# Fitting a nanobody to the aromatic face of RsfS

A tyrosine on a helix of the ribosomal silencing factor RsfS lay against several side chains of the starting nanobody. Around it, the target offered more aromatic rings and a few glutamates. All structures and binding outcomes described here came from a structure prediction model, and none was measured in the lab.

Target sequence: MLEHINNTTNNSASDAARLTLDVASEKNATDIILMDMRSVCSFTDYFVVATAESRRQMQALVDDIDDTLRKLGTKPNHIEGTTEGGWILLDYVDFIVHVFSPEERDNYQIERYWRNAPVIFKIQ

Starting nanobody: QVQLVESGGGLVQPGRSLRLSCAASGYTFRIPYMAWYRQAPGKQRELVASIFVTSLTDYADSVKGRFTISRDNGKNTVYLQMNSLKPEDTAVYYCNVRKNEYWGQGTQVTVSS

Predicted structure:
């Protein structure tokens, strides 16, 4: 356990994805989930999905995620979408972060579409 | 019940273009992942192109630069623009909306001189 506790600068994809959930929770996002995508798709290992209730909250959350992960040496391969469109995607290759407005969360129903993917963690 | 209807196949000469389309019905929501596969006689079905959400795309090496996948944001419809067609592109093309779960009847593409 000692070597595990002291290794704070090393992140796996699941550790970085888990940190992203913490950032989303701190920013008061809702319906936050971590999904294990490894058995259901080939383009990534994990999804982090969160709902932001306003455009301002959505932008603030995306900025905080980007800033937090960059401090740990993790940069997105691609960022797509807009707050006005109600969906922003941060592609970190080994995991993908989806920030949705409530309306676009309902339009895509990621959990229902990928219902065979295990949900590893869920925050309210 | 999900239904996938592929269209746009045909017989064309090498170097020409075709545009395939696939309409998915039976969902009450936008489908986040759509893909094209192809199967030539005597060969295994292979992934040609996929699109996730709006523009996160992936392509088989053999079609990169020649094929473009796209989708209609207002509909569960995916397209495959196939340019500079070669005889080795001859196959039945299938769309797929969930890995290994549902396949339509496909559309035949034949490229011959």
């Amino acid at each position: 356990m000692l070597e595990h506790i002291n290794n704070t600068t090393n992140n796996s994809a699941s550790d970085a994805a888990r940190l992203t959930l913490d950032v989303a929770s701190e920013k008061n996002a809702t319906d936050i989930i971590l999904m294990d995508m490894r058995s259901v798709c080939s383009f990534t290992d994990y999804f982090v999905v969160a709902t932001a209730e306003s455009r301002r909250q959505m932008q603030a959350l995306v900025d905080d995620i980007d800033d937090t992960l960059r401090k740990l040496g993790t940069k997105p391969n691609h960022i797509e979408g807009t707050t006005e469109g109600g969906w922003i995607l941060l592609d970190y290759v080994d995991f993908i972060v989806h920030v949705f407005s409530p309306e676009e969360r309902d339009n895509y129903q990621i959990e229902r579409y990928w219902r065979n993917a295990p949900v590893i963690f869920k925050i309210q | 019940q999900v239904q996938l209807v592929e269209s746009g196949g045909g017989l064309v000469q090498p170097g020409r273009s075709l545009r395939l389309s696939c309409a998915a019905s039976g969902y009450t929501f936008r489908i986040p992942y759509m893909a094209w596969y192809r199967q030539a006689p005597g060969k295994q079905r292979e992934l040609v192109a996929s699109i996730f959400v709006t523009s996160l795309t992936d392509y088989a090496d053999s079609v990169k630069g020649r094929f473009t996948i796209s989708r209609d944001n207002g509909k569960n419809t995916v397209y495959l623009q196939m340019n500079s067609l070669k005889p080795e592109d001859t196959a039945v093309y299938y769309c797929n909306v969930r890995k290994n779960e549902y396949w339509g009847q496909g559309t035949q593409v034949t490229v011959s001189s």

That tyrosine was the target's Tyr113. Residues are numbered sequentially along each chain, without an antibody numbering scheme. Each candidate was made from the best design so far, the baseline, and compared with it.

## CDR1 and the surface around Tyr113

The first candidate carried Y33L. The nanobody's Tyr33, in the CDR1 loop, rested against the target's Phe43, Tyr113 and Trp114, and its backbone hydrogen-bonded to Tyr113. Predicted binding was weaker, and the model could not place the nanobody reliably. Leucine may have been too small to span those rings.

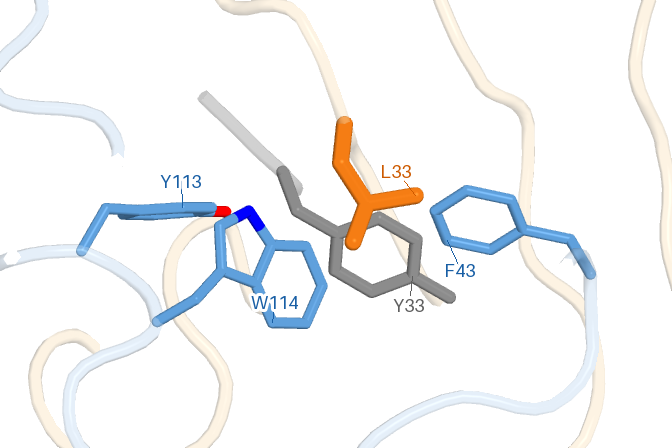
Y33L beside Phe43, Tyr113 and Trp114, with the old side chain gray, the new one orange and target residues blue. Throughout, dashed lines are the polar contacts of just the one model drawn; a bond that most other predictions lack is treated as absent in the text.

Next came R30F/V97Y. Arg30 in CDR1 formed a salt bridge with target Glu104, shared a backbone hydrogen bond with Asn107 and touched Tyr108, while the backbone of Val97 in CDR3 bonded to target Tyr113. The pair ranked worse and gave no dependable pose. Losing the salt bridge or crowding position 97 could have been responsible.

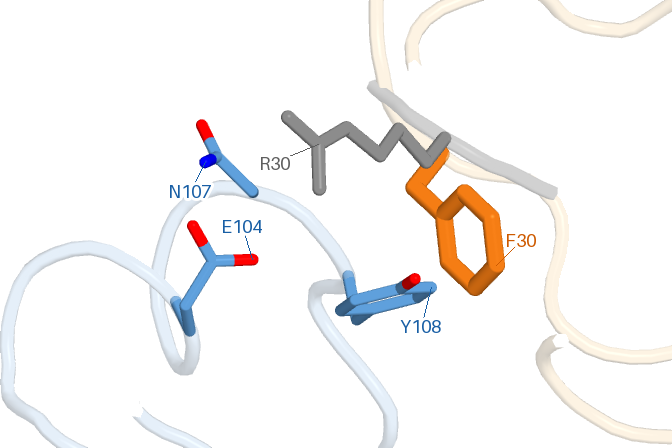
R30F overlaid on the baseline pose, near target Glu104, Asn107 and Tyr108.

F29L/Y33G/K99L replaced Tyr33 along with Phe29, which lay against target Gln109, Arg112 and Tyr113, and CDR3's Lys99, which touched target Val40. Together the edits were predicted to impair binding, and the placement became uncertain. Removing two contacting rings was a plausible cause, though neither loss was isolated here.

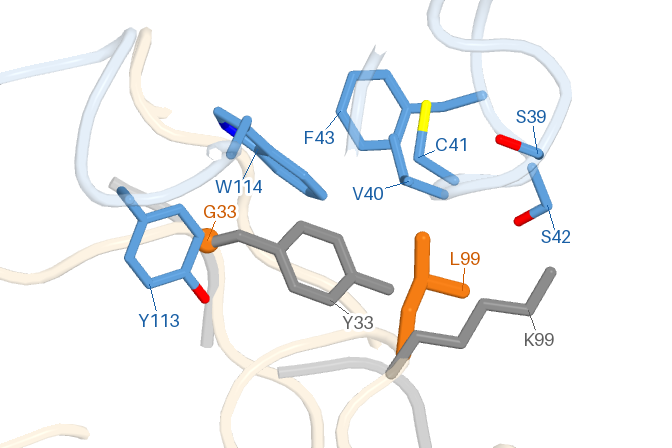
K99L and Y33G overlaid on the baseline pose, near target Val40, Phe43, Tyr113 and Trp114.

Y33I put isoleucine where the nanobody's tyrosine had met the three target rings. This candidate was less likely to bind, by the model, and had no settled pose. As with leucine, hydrophobicity alone seemed a poor substitute for a broad, flat ring.

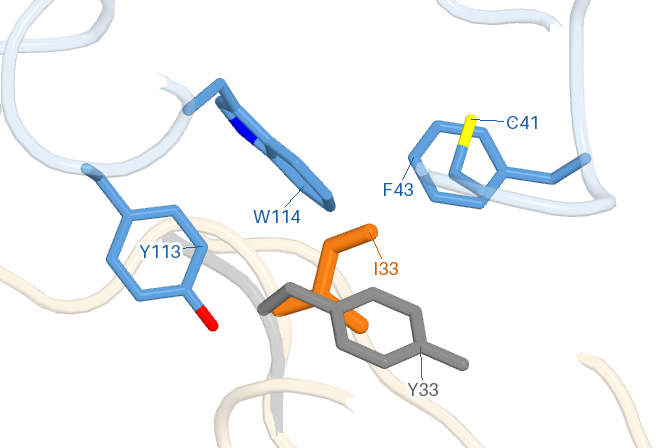
Y33I overlaid on the baseline pose, beside target Phe43, Tyr113 and Trp114.

P32S/Y33L repeated the leucine edit and also replaced the neighboring Pro32, which sat against target Ile110 and Tyr113. It ranked worse, with no trustworthy contacts to inspect. Because Y33L had done the same alone, serine's effect remained unknown.

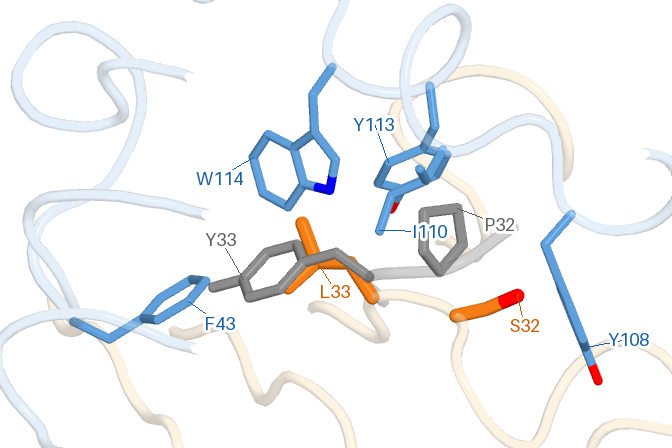
Y33L and P32S among target Phe43, Ile110, Tyr113 and Trp114.

In R30K/V53D, lysine replaced the arginine paired with target Glu104, and aspartate replaced CDR2's Val53, which touched target Trp87 and Tyr108. Predicted binding weakened and the pose was unresolved. A charge beside those rings may have been costly, or lysine may have missed arginine's geometry.

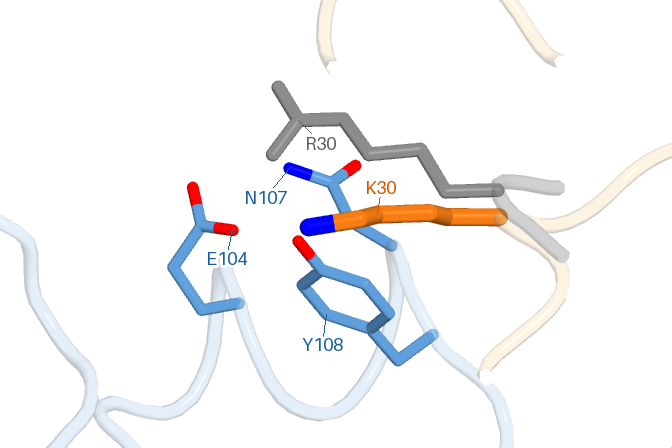
R30K overlaid on the baseline pose, facing target Glu104, Asn107 and Tyr108.

R30W/P32I/K99W added hydrophobic bulk at nanobody positions that contacted target Glu104, Ile110 and Val40, respectively. The model judged binding less likely and found no convincing arrangement, perhaps because the bulk did not fit. The starting design remained the baseline.

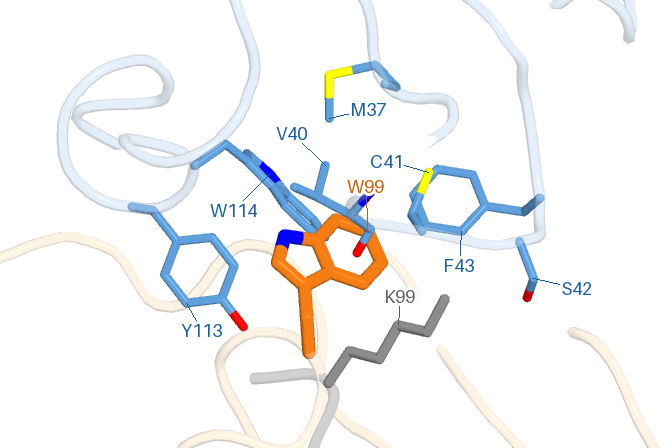
K99W overlaid on the baseline pose, near target Val40, Phe43 and Trp114.

## The Glu104 helix and the Ser42 loop

F29R/D58E exchanged the nanobody ring beside target Gln109, Arg112 and Tyr113 for arginine, and lengthened CDR2's Asp58, which had no stable contact. Predicted binding was far stronger, and this became the baseline.

The nanobody shifted on the target. Its Arg29 formed a salt bridge with target Glu104 and touched Asn107, while its Glu58 lay along the target's Cys41, Ser42 and Phe43, hydrogen-bonding to the serine's side chain and backbone. The nanobody's Arg30 switched from Glu104 to target Glu80, its Pro32 reached target Trp87, and its Ile31 left Tyr113. New polar anchors on both sides of the aromatic patch probably helped, but neither edit could be credited alone.

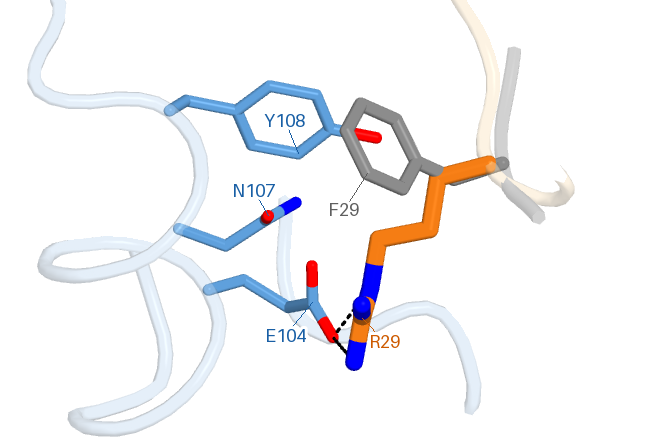
F29R near target Glu104, Asn107 and Tyr108, with the old nanobody overlaid on the new pose.

## CDR3 and CDR1 along the helical edge

K99R/N100H altered CDR3. Lys99 now rested on target Tyr113 and hydrogen-bonded to its backbone, while the nanobody's Asn100 had no lasting partner. The ranking was about the same, so the baseline stayed. Arg99 still touched the tyrosine without that bond, and His100 found no steady contact, suggesting some tolerance here.

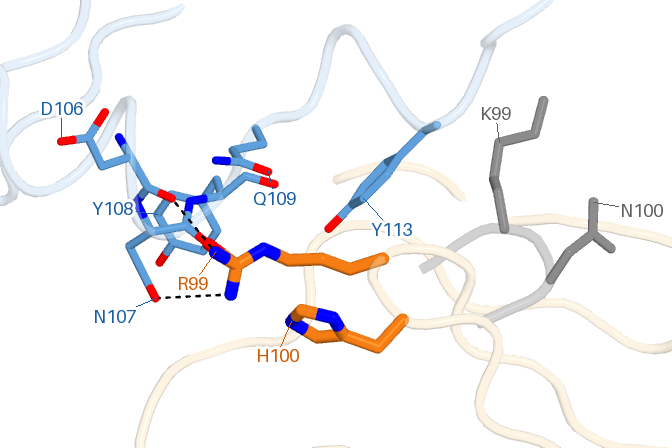
K99R and N100H near target Asn107, Gln109 and Tyr113, with the old nanobody overlaid on the new pose.

P32F/R98K changed the proline nestled among target Trp87, Tyr108 and Tyr113, plus CDR3's Arg98, which touched Tyr113 near the target's like-charged Arg112. This candidate ranked far worse and could not be placed with confidence. Phenylalanine may have overfilled the space, though the lysine could also have contributed.

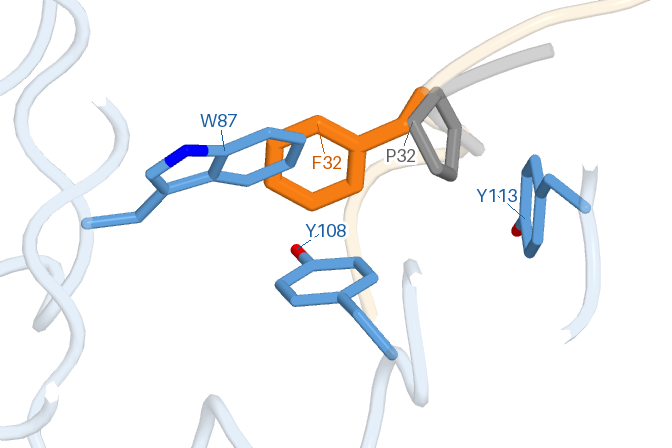
P32F overlaid on the baseline pose, among target Trp87, Tyr108 and Tyr113.

Y27R replaced a CDR1 tyrosine that only grazed target Asn107. The edit was predicted to impair binding. Arg27 made no persistent contact, and the nanobody's Arg30 lost a backbone hydrogen bond to target Tyr108. That bond had also vanished in K99R/N100H without penalty, so the contacts did not explain the result.

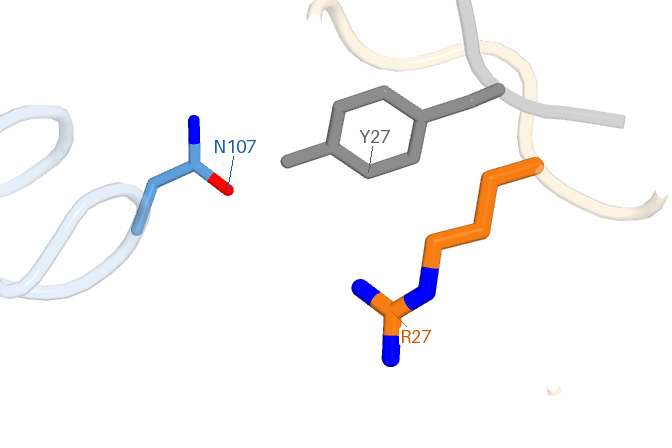
Y27R beside target Asn107.

K99R then appeared alone, replacing the lysine on target Tyr113. Predicted binding was essentially unchanged, and the edit was not kept. Arg99 retained the hydrogen bond this time and also touched target Trp114. Either long, positive side chain apparently served.

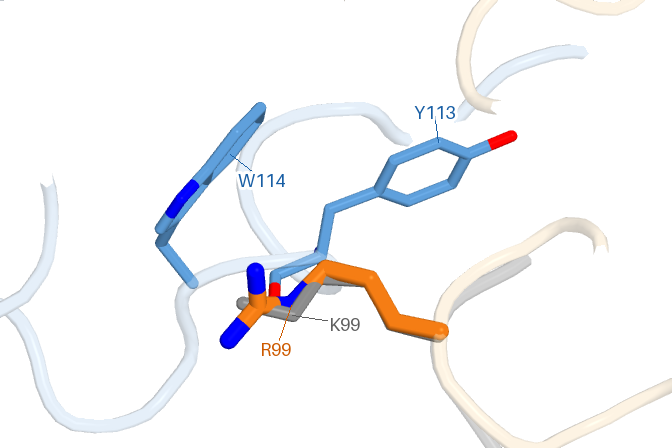
K99R against target Tyr113 and Trp114.

## The strands around Trp87

V53A/S55T/N100H trimmed the nanobody's Val53, now against target Glu80, Trp87 and Leu89, and changed its Ser55 and Asn100, both without steady contacts. The candidate ranked better, and all three edits entered the baseline. Ala53 only brushed target Glu80 and Leu89, Thr55 just reached target His78, and His100 remained unengaged. These sparse contacts offered no clear reason for the gain.

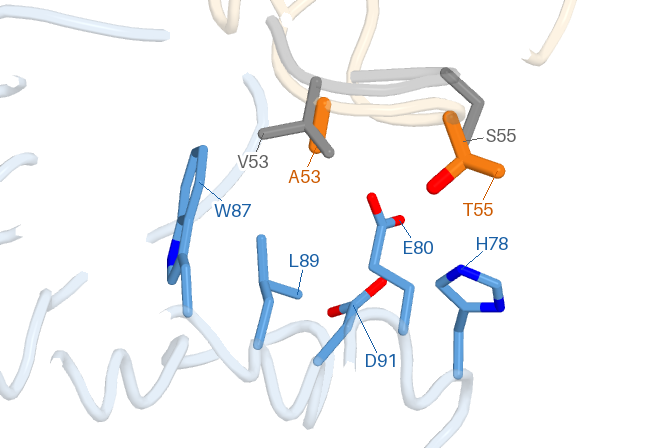
V53A and S55T near target His78, Glu80, Trp87 and Leu89.

P32L returned to the CDR1 proline among target Trp87, Tyr108 and Tyr113. It was predicted to improve binding and was carried forward. Leu32 touched the first two rings, while the nanobody's Phe52 traded Trp87 for Tyr113 and its Ala53 met Trp87. Leucine may have let both loops settle more snugly. Serine, isoleucine and phenylalanine had appeared here only alongside other edits, which prevented a clean comparison.

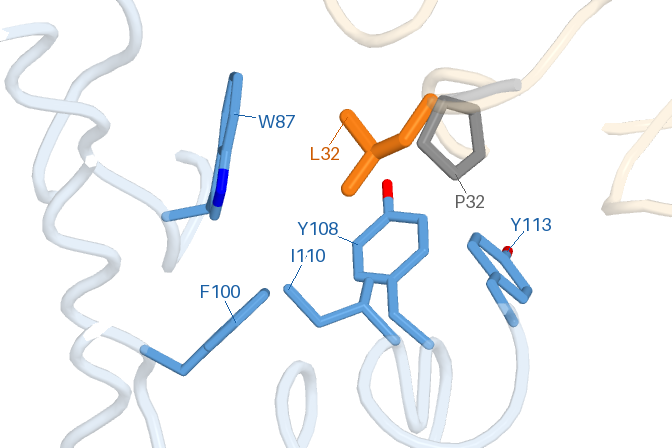
P32L among target Trp87, Phe100, Tyr108, Ile110 and Tyr113.

R30F removed the nanobody arginine that paired with target Glu80, leaned on Trp87 and bonded through its backbone to Tyr108. The model found binding about as likely as before, and the baseline kept arginine. Phe30 preserved the latter two contacts, so the salt bridge was perhaps dispensable, or ring packing made up for it.

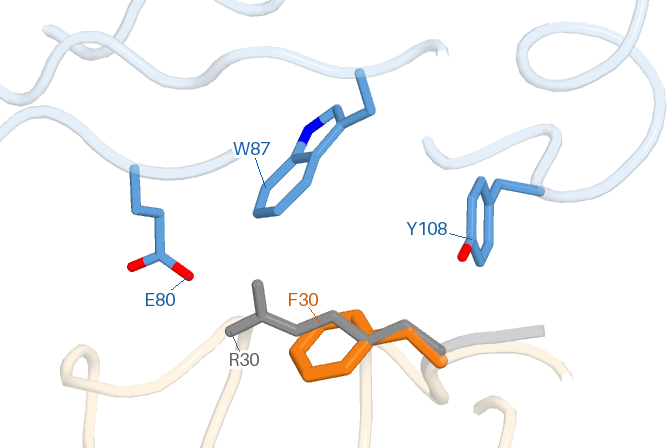
R30F beside target Glu80, Trp87 and Tyr108.

## CDR2 across the loop and strands

R30F/E58Y combined that same edit with replacement of the nanobody's Glu58, which hydrogen-bonded to target Ser42 and touched Cys41 and Phe43. Predicted binding was far weaker, with no reliable pose. Since R30F alone had been neutral, the likely cause was E58Y, by itself or in combination. A bulky phenol probably could not reproduce the carboxylate's hold on the loop.

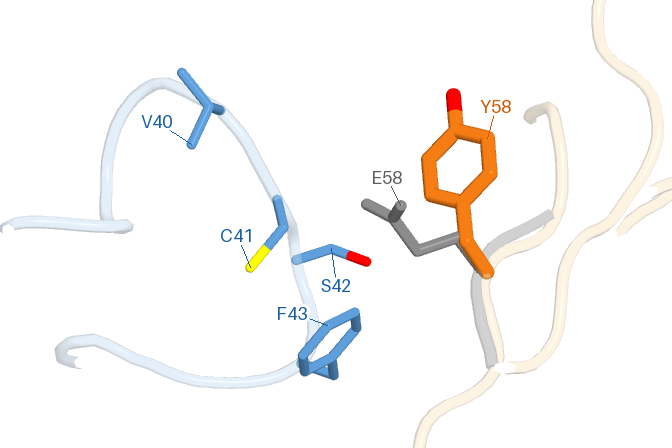
E58Y overlaid on the baseline pose, beside target Cys41, Ser42 and Phe43.

A53W/L56Y/R98Y introduced three aromatic side chains. Ala53 had touched target Trp87, Leu56 had lain on target Phe43 and Ile96, and Arg98 had bonded to the backbone of target Asn107. The candidate ranked far worse.

Trp53 spread over target Glu80, Trp87 and Leu89, Tyr56 hydrogen-bonded to target Asp91, and Tyr98 met target Tyr113. However, the nanobody's Arg30 and Thr54 lost polar bonds to Glu80, and its Phe52 left Tyr113. The added bulk seemed to displace interactions worth more than those it created.

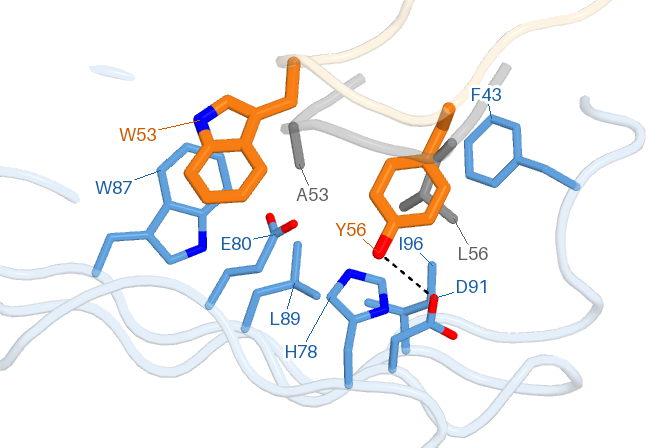
L56Y and A53W near target Phe43, Glu80, Trp87, Leu89, Asp91 and Ile96.

F52D put aspartate in place of the CDR2 ring surrounded by target Phe47, His98, Ile110, Tyr113 and Trp114. By the model, binding became far less likely, and no credible pose emerged. A short, charged side chain would probably leave this largely hydrophobic pocket unfilled and be costly to bury.

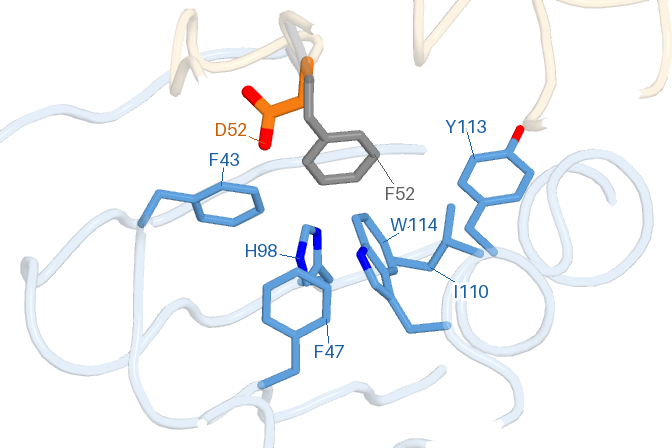
F52D overlaid on the baseline pose, among target Phe47, His98, Ile110, Tyr113 and Trp114.

## What RsfS wanted from a binder

The best design carried F29R/P32L/V53A/S55T/D58E/N100H. It ranked far better than the start, and its interface was predicted with confidence.

Final nanobody: QVQLVESGGGLVQPGRSLRLSCAASGYTRRILYMAWYRQAPGKQRELVASIFATTLTEYADSVKGRFTISRDNGKNTVYLQMNSLKPEDTAVYYCNVRKHEYWGQGTQVTVSS

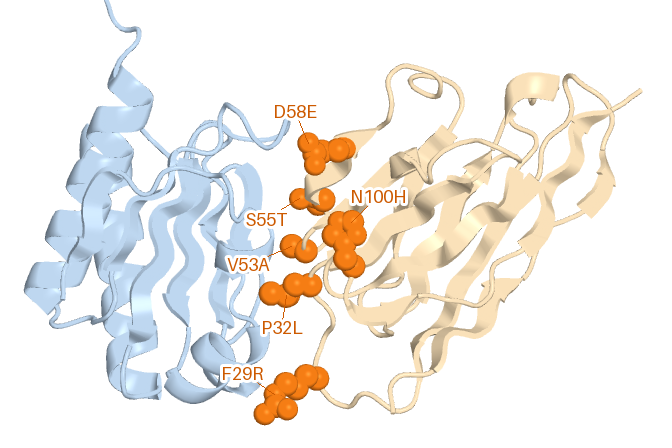
The final complex, with the target pale blue, the nanobody pale orange and side chains that differ from the start as orange spheres.

The predictions favored a hydrophobic center. The nanobody's Phe52 filled the pocket beside target Trp114, its Leu32 met Trp87 and Tyr108, and its Leu56 covered Phe43 and Ile96. Its Tyr33 stayed on target Tyr113, and in the starting pose had been preferred to leucine or isoleucine.

Around that center, they favored polar partners: the nanobody's Arg29 against target Glu103 and Glu104, its Glu58 on the Ser42 loop, and its Thr54 at Glu80. In the shifted pose, nanobody position 30 accepted arginine or phenylalanine, and position 99 accepted lysine or arginine.

The predictions argued against aspartate at nanobody position 52, arginine at 27 and, probably, tyrosine at 58. Large rings at 32, 53, 56 and 98 also fared poorly, although only in combinations. Overall, the model preferred moderately sized side chains over the target's strands, a ring in its pocket, and charged or hydrogen-bonding groups at the rim.